# Fitting a nanobody to a TlpA family disulfide reductase

The surface this nanobody covers is mostly loops. One stretch carries an aspartate beside a cysteine and two prolines, another offers phenylalanine, valine and tryptophan side chains, and a third exposes the backbone of an isoleucine. They belong to our target, a TlpA family protein disulfide reductase from Actinomycetota.

Target sequence: MHRRAIAVTTLVGCLLAACSSGKASPFFIRLSGRMPAVSGTTLLGESFGSADYTGKIVVVNFWNYDCPPCRQEQPVLQADWASLRSKGVSFVGVMFVGGVPAWPGDQAAARAYLQQFGVTYPVLVDDHSSIARSFAIQGIPTTVIADGNGQLRFRVLGRVRSGQLEQLINELG

Starting nanobody: DVQLQESGGGLVQAGGSLRLSCAASGSISGFWAVGWWRQAPGKEREFVARIKQDGTIKLADSVKGRFTISIDSAENTLALQMNRLKPEDTAVYYCFAFTWRFYWGQGTQVTVSS

Folding the sequences together gives this model.
């Protein structure tokens, strides 16, 4: 009798209430291992590759223009880029497409998004999700931080909050 | 986990119509985007149509004016009305949902005979 009421009601209530509280912070996990290669042509038509991040702390942000929480974090990411770029930190955005070819209009929609939010760091379209797959990315937004020796250090699940990237990067010394 | 099931595929003569449906295990209005992709034999999967959470619709150029995408909130289903079908519309049609990541249905076959 009491087993039915406890299990069902508690689980549903906790999940819904926790998600709606508004005080939740994004959490992160610690990573190890060599950072996978990130390369391609940016949305502005420029080459991007290891020469752009070797020897630097690297922030890799997995996003999509149809992702509401990605839009919510974008001003924070751009502000962090503006502050950190002169301190040996490289940023690259990787547009998540779910393992399929980029669909018609992805380039135009992605460029409009960058213009709307004033994004100034390099952004790649991850055709067939090959970059996301190499990082074992399962959902977005997700932000990965590697150190200046090319080693993975952190994965932020969900949107990045103000001050979070600076704190994590400061931990790297 | 989101589960999606397509229905309404079949054989139709060129110029005819079909209506595809997609049932979802979660509330469709809560997803960031829902829509349709298709895959013809020997080709890569290609975009057909999607609706965003804010109601904004995008259609592939090859189907504009012929296909209509809609949500029935009461039935919690996504629909694709396909009119003036052509042999090149022959494909397996996949329903998708995008929220945090992409979810896919099993696909439904549409065959348009000349």
């Amino acid at each position: 009798m009491h087993r039915r009421a406890i299990a069902v009601t508690t689980l549903v209530g906790c999940l819904l209430a926790a998600c709606s509280s508004g005080k939740a912070s994004p959490f992160f996990i610690r990573l190890s291992g060599r950072m996978p290669a990130v390369s391609g042509t940016t949305l502005l038509g420029e080459s991007f590759g290891s020469a752009d991040y070797t020897g630097k702390i690297v922030v890799v942000n997995f996003w999509n223009y149809d992702c509401p929480p990605c839009r919510q974090e974008q001003p924070v990411l751009q502000a962090d880029w503006a502050s950190l770029r002169s301190k040996g930190v490289s940023f690259v955005g990787v547009m998540f497409v779910g393992g399929v070819p980029a669909w018609p209009g992805d380039q135009a929609a992605a460029r409009a998004y960058l213009q709307q939010f004033g994004v100034t760091y390099p952004v790649l379209v991850d055709d067939h999700s090959s970059i996301a797959r190499s990082f074992a990315i399962q959902g977005i937004p997700t932000t990965v931080i590697a150190d200046g020796n090319g080693q993975l250090r952190f994965r932020v699940l969900g949107r990045v909050r103000s001050g979070q990237l600076e704190q994590l990067i400061n931990e790297l010394g | 986990d989101v589960q999606l099931q397509e229905s309404g595929g079949g054989l139709v003569q060129a110029g005819g119509s079909l209506r595809l449906s997609c049932a979802a295990s979660g509330s469709i209005s809560g997803f960031w985007a829902v829509g349709w992709w298709r895959q013809a034999p020997g080709k890569e999967r290609e975009f057909v149509a999607r609706i965003k959470q804010d109601g904004t619709i995008k259609l592939a150029d090859s189907v504009k004016g012929r296909f209509t995408i809609s949500i029935d909130s009461a039935e919690n289903t996504l629909a694709l009305q396909m009119n003036r079908l052509k042999p090149e519309d022959t494909a397996v049609y996949y329903c998708f949902a995008f929220t945090w990541r992409f979810y896919w249905g099993q696909g439904t076959q549409v065959t348009v005979s000349s």

Residues are numbered sequentially along each chain, not by an antibody scheme. Every structure and change in binding here is computed, not measured. Each round edits the best design so far, the incumbent.

## 1. Ala33Ser and Lys52Arg

With Ala33Ser in CDR1 and Lys52Arg in CDR2, predicted binding moves upward, and both edits are kept. Ala33 had no steady contact, while serine brushes the target's Asp66. Arg52 preserves lysine's packing and salt bridge with Asp66, though it lies near the like charge of target Arg71. Neither edit can be credited alone.

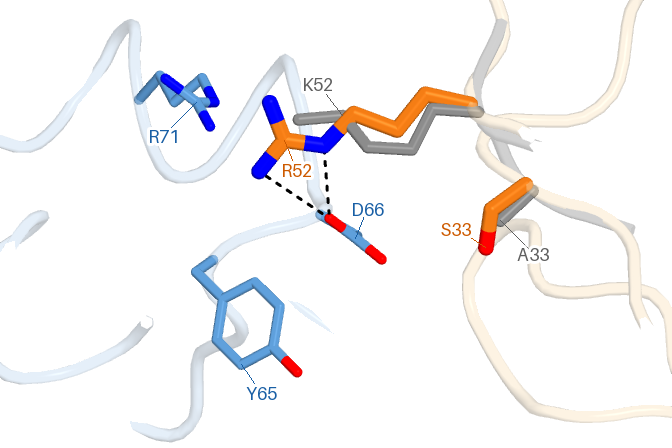
Lys52Arg and Ala33Ser, with old side chains in gray, new ones in orange, and target Tyr65, Asp66 and Arg71 in blue. Throughout, dashed lines are the polar contacts of just the one model drawn; the text counts only contacts that most of the models share.

## 2. Phe98Leu, Trp100Arg and Phe102Tyr

For the CDR3 edits Phe98Leu, Trp100Arg and Phe102Tyr, the computed change in binding is a decrease, so the incumbent stays. Phe98 rested against target Asn64, Asp66, Phe96 and Ile140, whereas leucine reaches only Asp66. Arg100 keeps a backbone hydrogen bond to target Ile140 but trades packing on Ile140 and Pro141 for Gly139. Tyr102 adds a hydrogen bond to target Asn64, but the gains apparently fail to cover the losses.

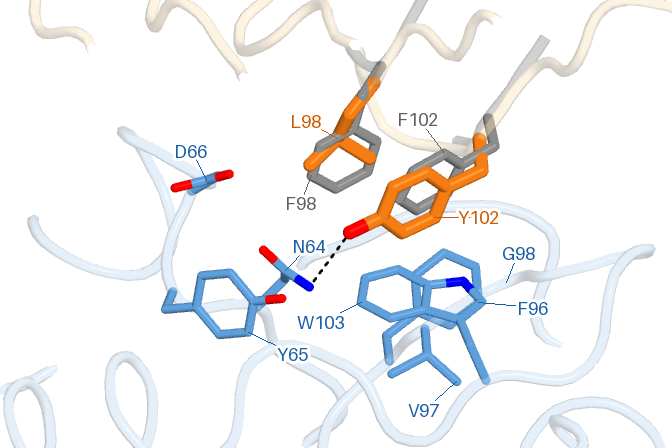
Phe102Tyr and Phe98Leu among target Asn64, Asp66, Phe96 and Trp103.

## 3. Ser33Phe

Consider Ser33Phe: predicted affinity falls sharply, and the edit is dropped. Serine sat at the edge of target Asp66, and with phenylalanine the nanobody can no longer be placed reliably. There is probably no room for a ring here.

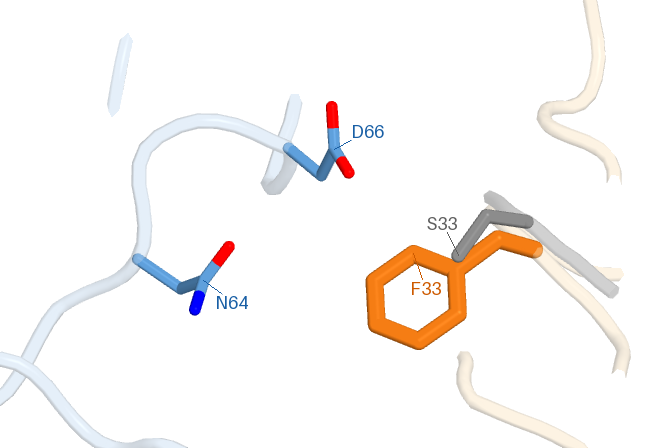
Ser33Phe beside target Asn64 and Asp66.

## 4. Arg50His, Arg52Ala and Phe98Arg

Built into the incumbent, Arg50His, Arg52Ala and Phe98Arg greatly loosen modelled binding and are discarded. No dependable complex emerges. The edits remove both arginines that paired with target Asp66 and put a charge where a ring was packed, and any of these changes could be responsible.

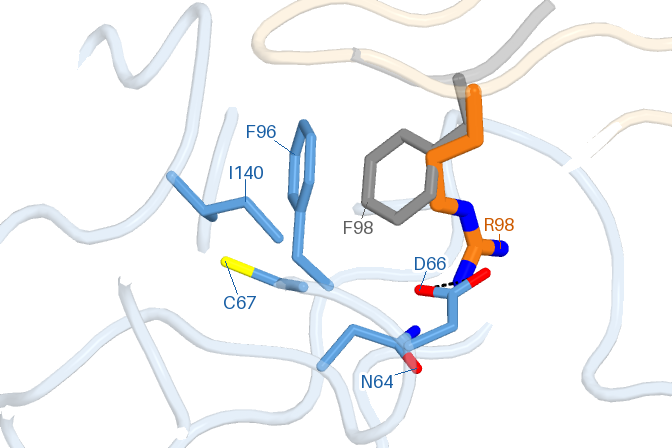
Phe98Arg with target Asn64, Asp66, Phe96 and Ile140.

## 5. Ser33Thr

Once Ser33Thr is in the sequence, affinity is expected to be lower, so serine stays. Both side chains only graze target Asp66, leaving the result unexplained by contacts. Threonine's extra methyl group may be unwelcome in a tight space, which would also fit the phenylalanine result.

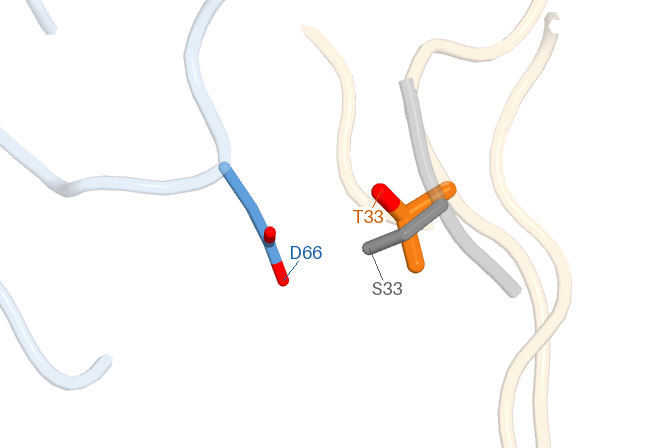
Ser33Thr next to target Asp66.

## 6. Arg52Ser

Arg52Ser sends predicted binding upward and gives a new incumbent. The salt bridge from position 52 to target Asp66 becomes a hydrogen bond, and the close approach to target Arg71 disappears. Nearby, the binder's Ser33 now hydrogen bonds to Asp66, and its Arg50 to target Tyr65. A small polar residue seems to relieve repulsion and let its neighbours settle, which can be worth more than a salt bridge.

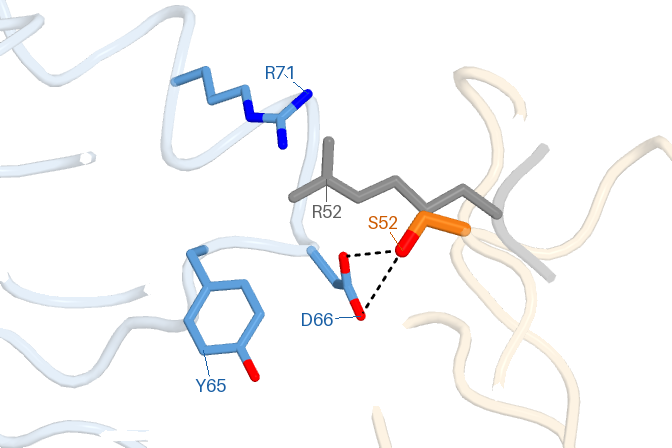
Arg52Ser with target Tyr65, Asp66 and Arg71.

## 7. Asp54Ser, Lys58Asn and Phe98Val

The computed effect of Asp54Ser, Lys58Asn and Phe98Val is a decrease in binding, and none is kept. Position 54 makes no lasting contact either way, and Asn58 lies against target Trp103 as lysine did. Val98, however, loses all of phenylalanine's packing, while the binder's Arg50 and Ser52 lose their new hydrogen bonds. The short valine is the likeliest cause, though it is not tested alone.

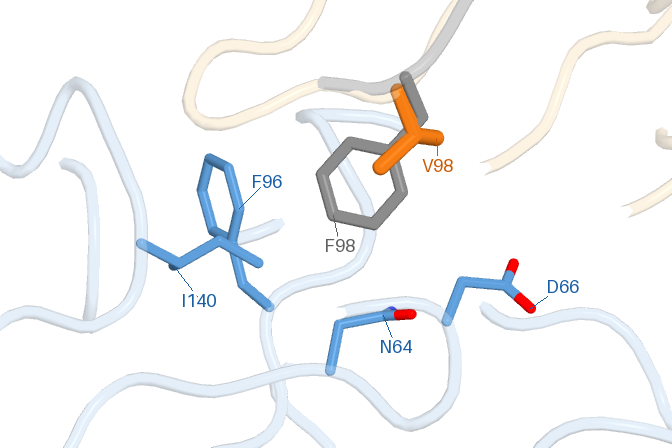
Phe98Val with target Asn64, Asp66, Phe96 and Ile140.

## 8. Trp100Met, Arg101Tyr and Phe102Met

Take Trp100Met, Arg101Tyr and Phe102Met: predicted affinity drops far below that of the incumbent, which stands. Met100 loses the backbone hydrogen bond to target Ile140, along with tryptophan's packing. Met102 retains target Gly98 but lets go of Phe96 and Val97. Tyr101 gains contacts with target Phe96 and Gln138, apparently too little to compensate.

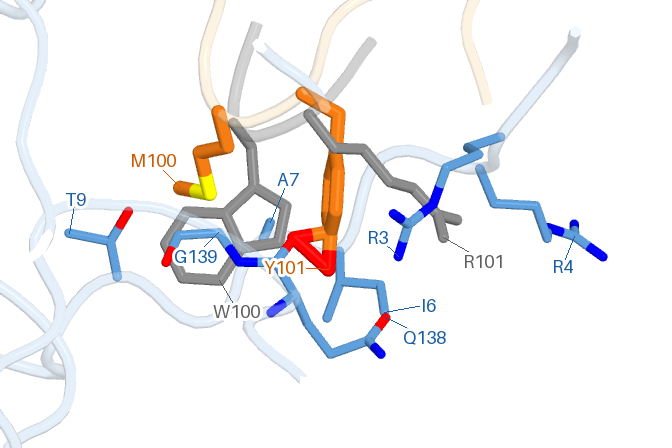
Trp100Met and Arg101Tyr with target Gln138, Gly139 and residues near the target's N terminus.

## 9. Ser52Arg, Trp100Gly and Phe102Tyr

Introduced together, Ser52Arg, Trp100Gly and Phe102Tyr weaken modelled binding substantially and are set aside. Arg52 again approaches target Arg71, and the neighbouring hydrogen bonds gained in round 6 vanish. Gly100 holds the backbone bond to target Ile140 but has no side chain to pack. Tyr102 keeps phenylalanine's contacts, so suspicion falls on the other two edits.

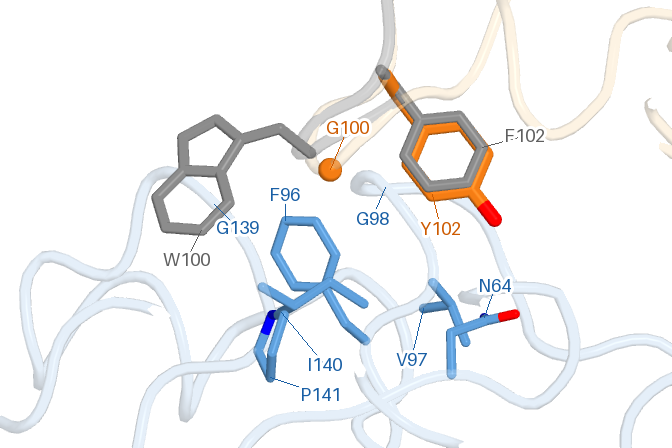
Trp100Gly and Phe102Tyr with target Phe96, Val97, Ile140 and Pro141.

## 10. Trp32Asn, Ser52Arg and Lys58Asn

With Trp32Asn, Ser52Arg and Lys58Asn in place, expected affinity is much lower, and the incumbent remains. The variant has no trustworthy position on the target. Trp32 had covered target Cys67, Pro68, Pro69 and Ile140, a nonpolar patch that a small amide should suit poorly. That loss plausibly matters, though the returning Arg52 or the new Asn58 may contribute.

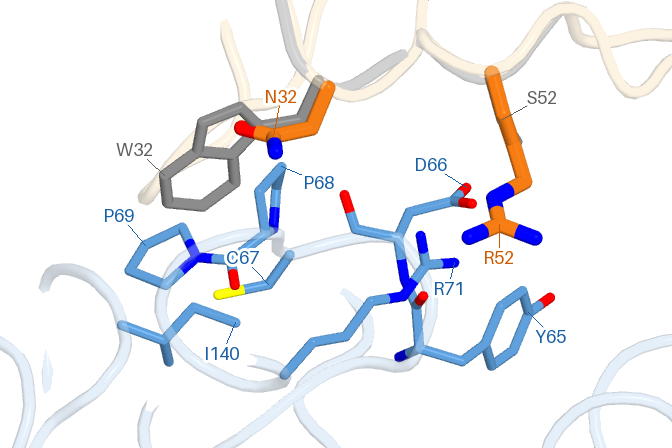
Trp32Asn and Ser52Arg, laid onto the earlier design's pose, with target Asp66, Cys67, Pro68, Pro69 and Arg71.

## 11. Ser52Tyr

For Ser52Tyr, the predicted direction of binding is downward, so serine stays. Tyrosine lies against target Tyr65 and Asp66 and hydrogen bonds to Tyr65, but gives up serine's bond to Asp66. The binder's Ser33 and Arg50 also lose packing, suggesting again that bulk here disturbs the neighbours.

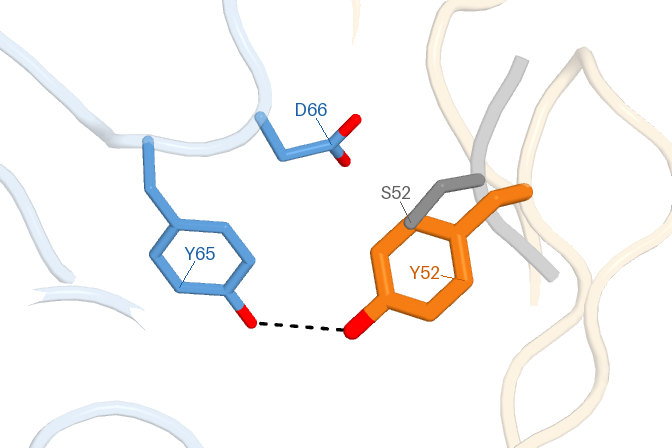
Ser52Tyr beside target Tyr65 and Asp66.

## 12. Phe98Leu, Trp100Arg and Phe102Tyr

Phe98Leu, Trp100Arg and Phe102Tyr return, and the computed change in binding is an increase. All three join the incumbent. Leu98 packs only against target Asn64, Arg100 keeps just the backbone bond to target Ile140, and Tyr102 preserves phenylalanine's contacts. The binder's Trp104 gains a hydrogen bond to the backbone of target Gly98, though with packing lost, the contacts explain the gain only partly.

These same edits lowered predicted binding in round 2, where the only sequence difference was arginine at position 52. An edit's value in one loop can depend on another loop.

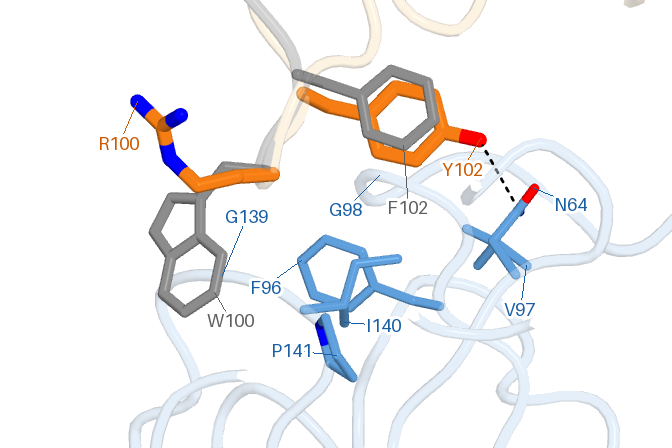
Trp100Arg and Phe102Tyr with target Phe96, Val97, Gly98 and Ile140.

## 13. Leu98Arg and Tyr102His

Consider Leu98Arg with Tyr102His: predicted affinity is greatly lowered, and neither is kept. Arg98 forms a salt bridge with target Asp66, but the binder's Arg50 loses its own, as if the two compete. His102 holds target Gly98 while losing Phe96 and Val97, so both edits are suspects.

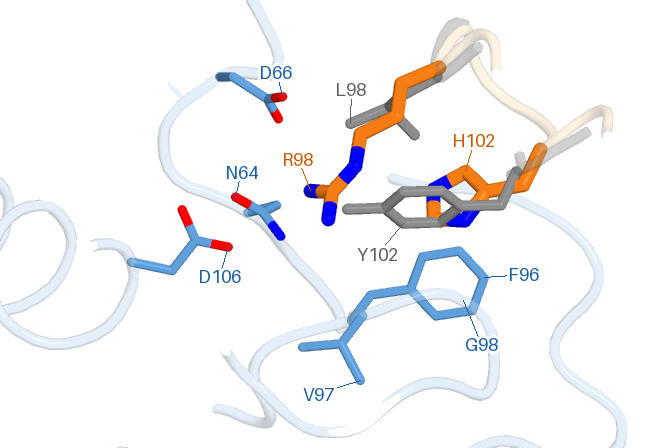
Tyr102His and Leu98Arg with target Asn64, Asp66, Phe96 and Val97.

## 14. Tyr102Asn

Placed in the incumbent, Tyr102Asn severely loosens modelled binding and is rejected. Asparagine hydrogen bonds to the backbone of target Val97 but gives up tyrosine's packing against Phe96 and Val97. This lone edit suggests that covering the nonpolar patch matters more than adding a polar bond.

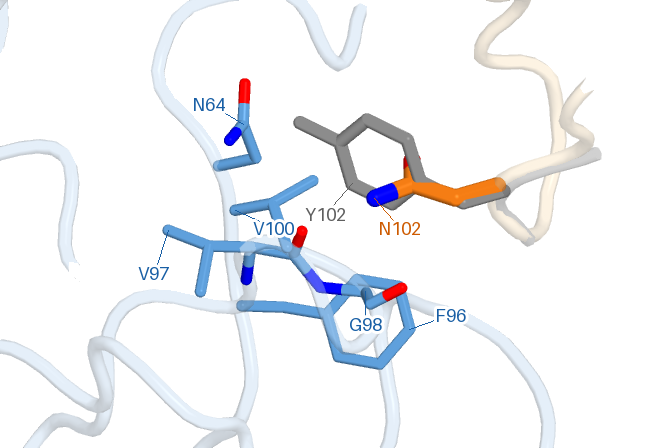
Tyr102Asn with target Phe96, Val97 and Gly98.

## 15. Lys58Thr, Arg101Thr and Tyr102Asp

Once Lys58Thr, Arg101Thr and Tyr102Asp are made, affinity is predicted to be far lower, and the incumbent holds. Position 58 has no stable contact before or after, and position 101 only skims the target. Asp102 loses target Phe96 and Val97, and the binder's Trp104 loses its hydrogen bond. By analogy with asparagine, aspartate is the probable cause.

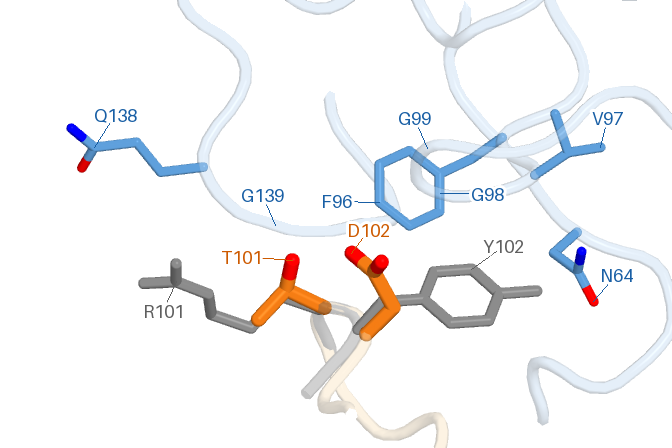
Tyr102Asp and Arg101Thr with target Phe96, Val97, Gly98 and Gln138.

## What this target wants from a binder

The best design comes from round 12 and is predicted to bind far better than the start. It carries Ala33Ser, Lys52Ser, Phe98Leu, Trp100Arg and Phe102Tyr.

Final nanobody: DVQLQESGGGLVQAGGSLRLSCAASGSISGFWSVGWWRQAPGKEREFVARISQDGTIKLADSVKGRFTISIDSAENTLALQMNRLKPEDTAVYYCFALTRRYYWGQGTQVTVSS

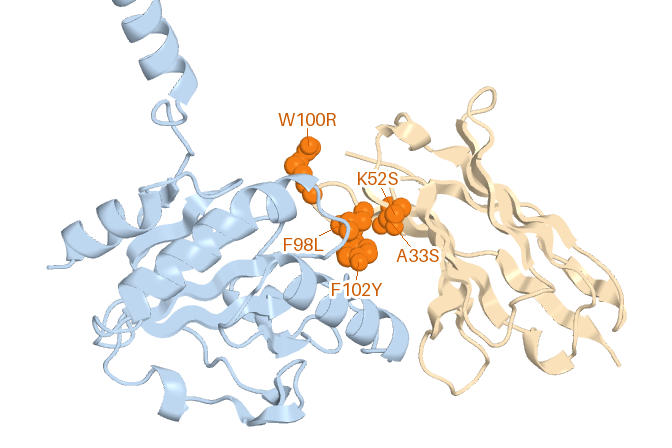
The final complex, with the target in pale blue, the binder in pale orange and side chains that differ from the start as orange spheres.

The predictions favor surrounding target Asp66 with one salt bridge, from the binder's Arg50, and small hydrogen bonding side chains at positions 33 and 52. They also favor large aromatics on the nonpolar patches: Trp32 over target Cys67, Pro68 and Pro69, and tyrosine or phenylalanine at 102 over target Phe96 and Val97.

Binder position 98 appears to suit leucine or phenylalanine, and position 100 can be arginine or tryptophan, depending on the surrounding sequence, with its backbone bonded to target Ile140. Framework residues Trp37, Glu44, Phe47 and Trp104 complete the interface, though no edit tests them.

The predictions argue against anything larger than serine at 33, bulky residues at 52 and small polar residues at 102. Less certainly, since these edits came in groups, they also disfavor valine or arginine at 98 and methionine or glycine at 100.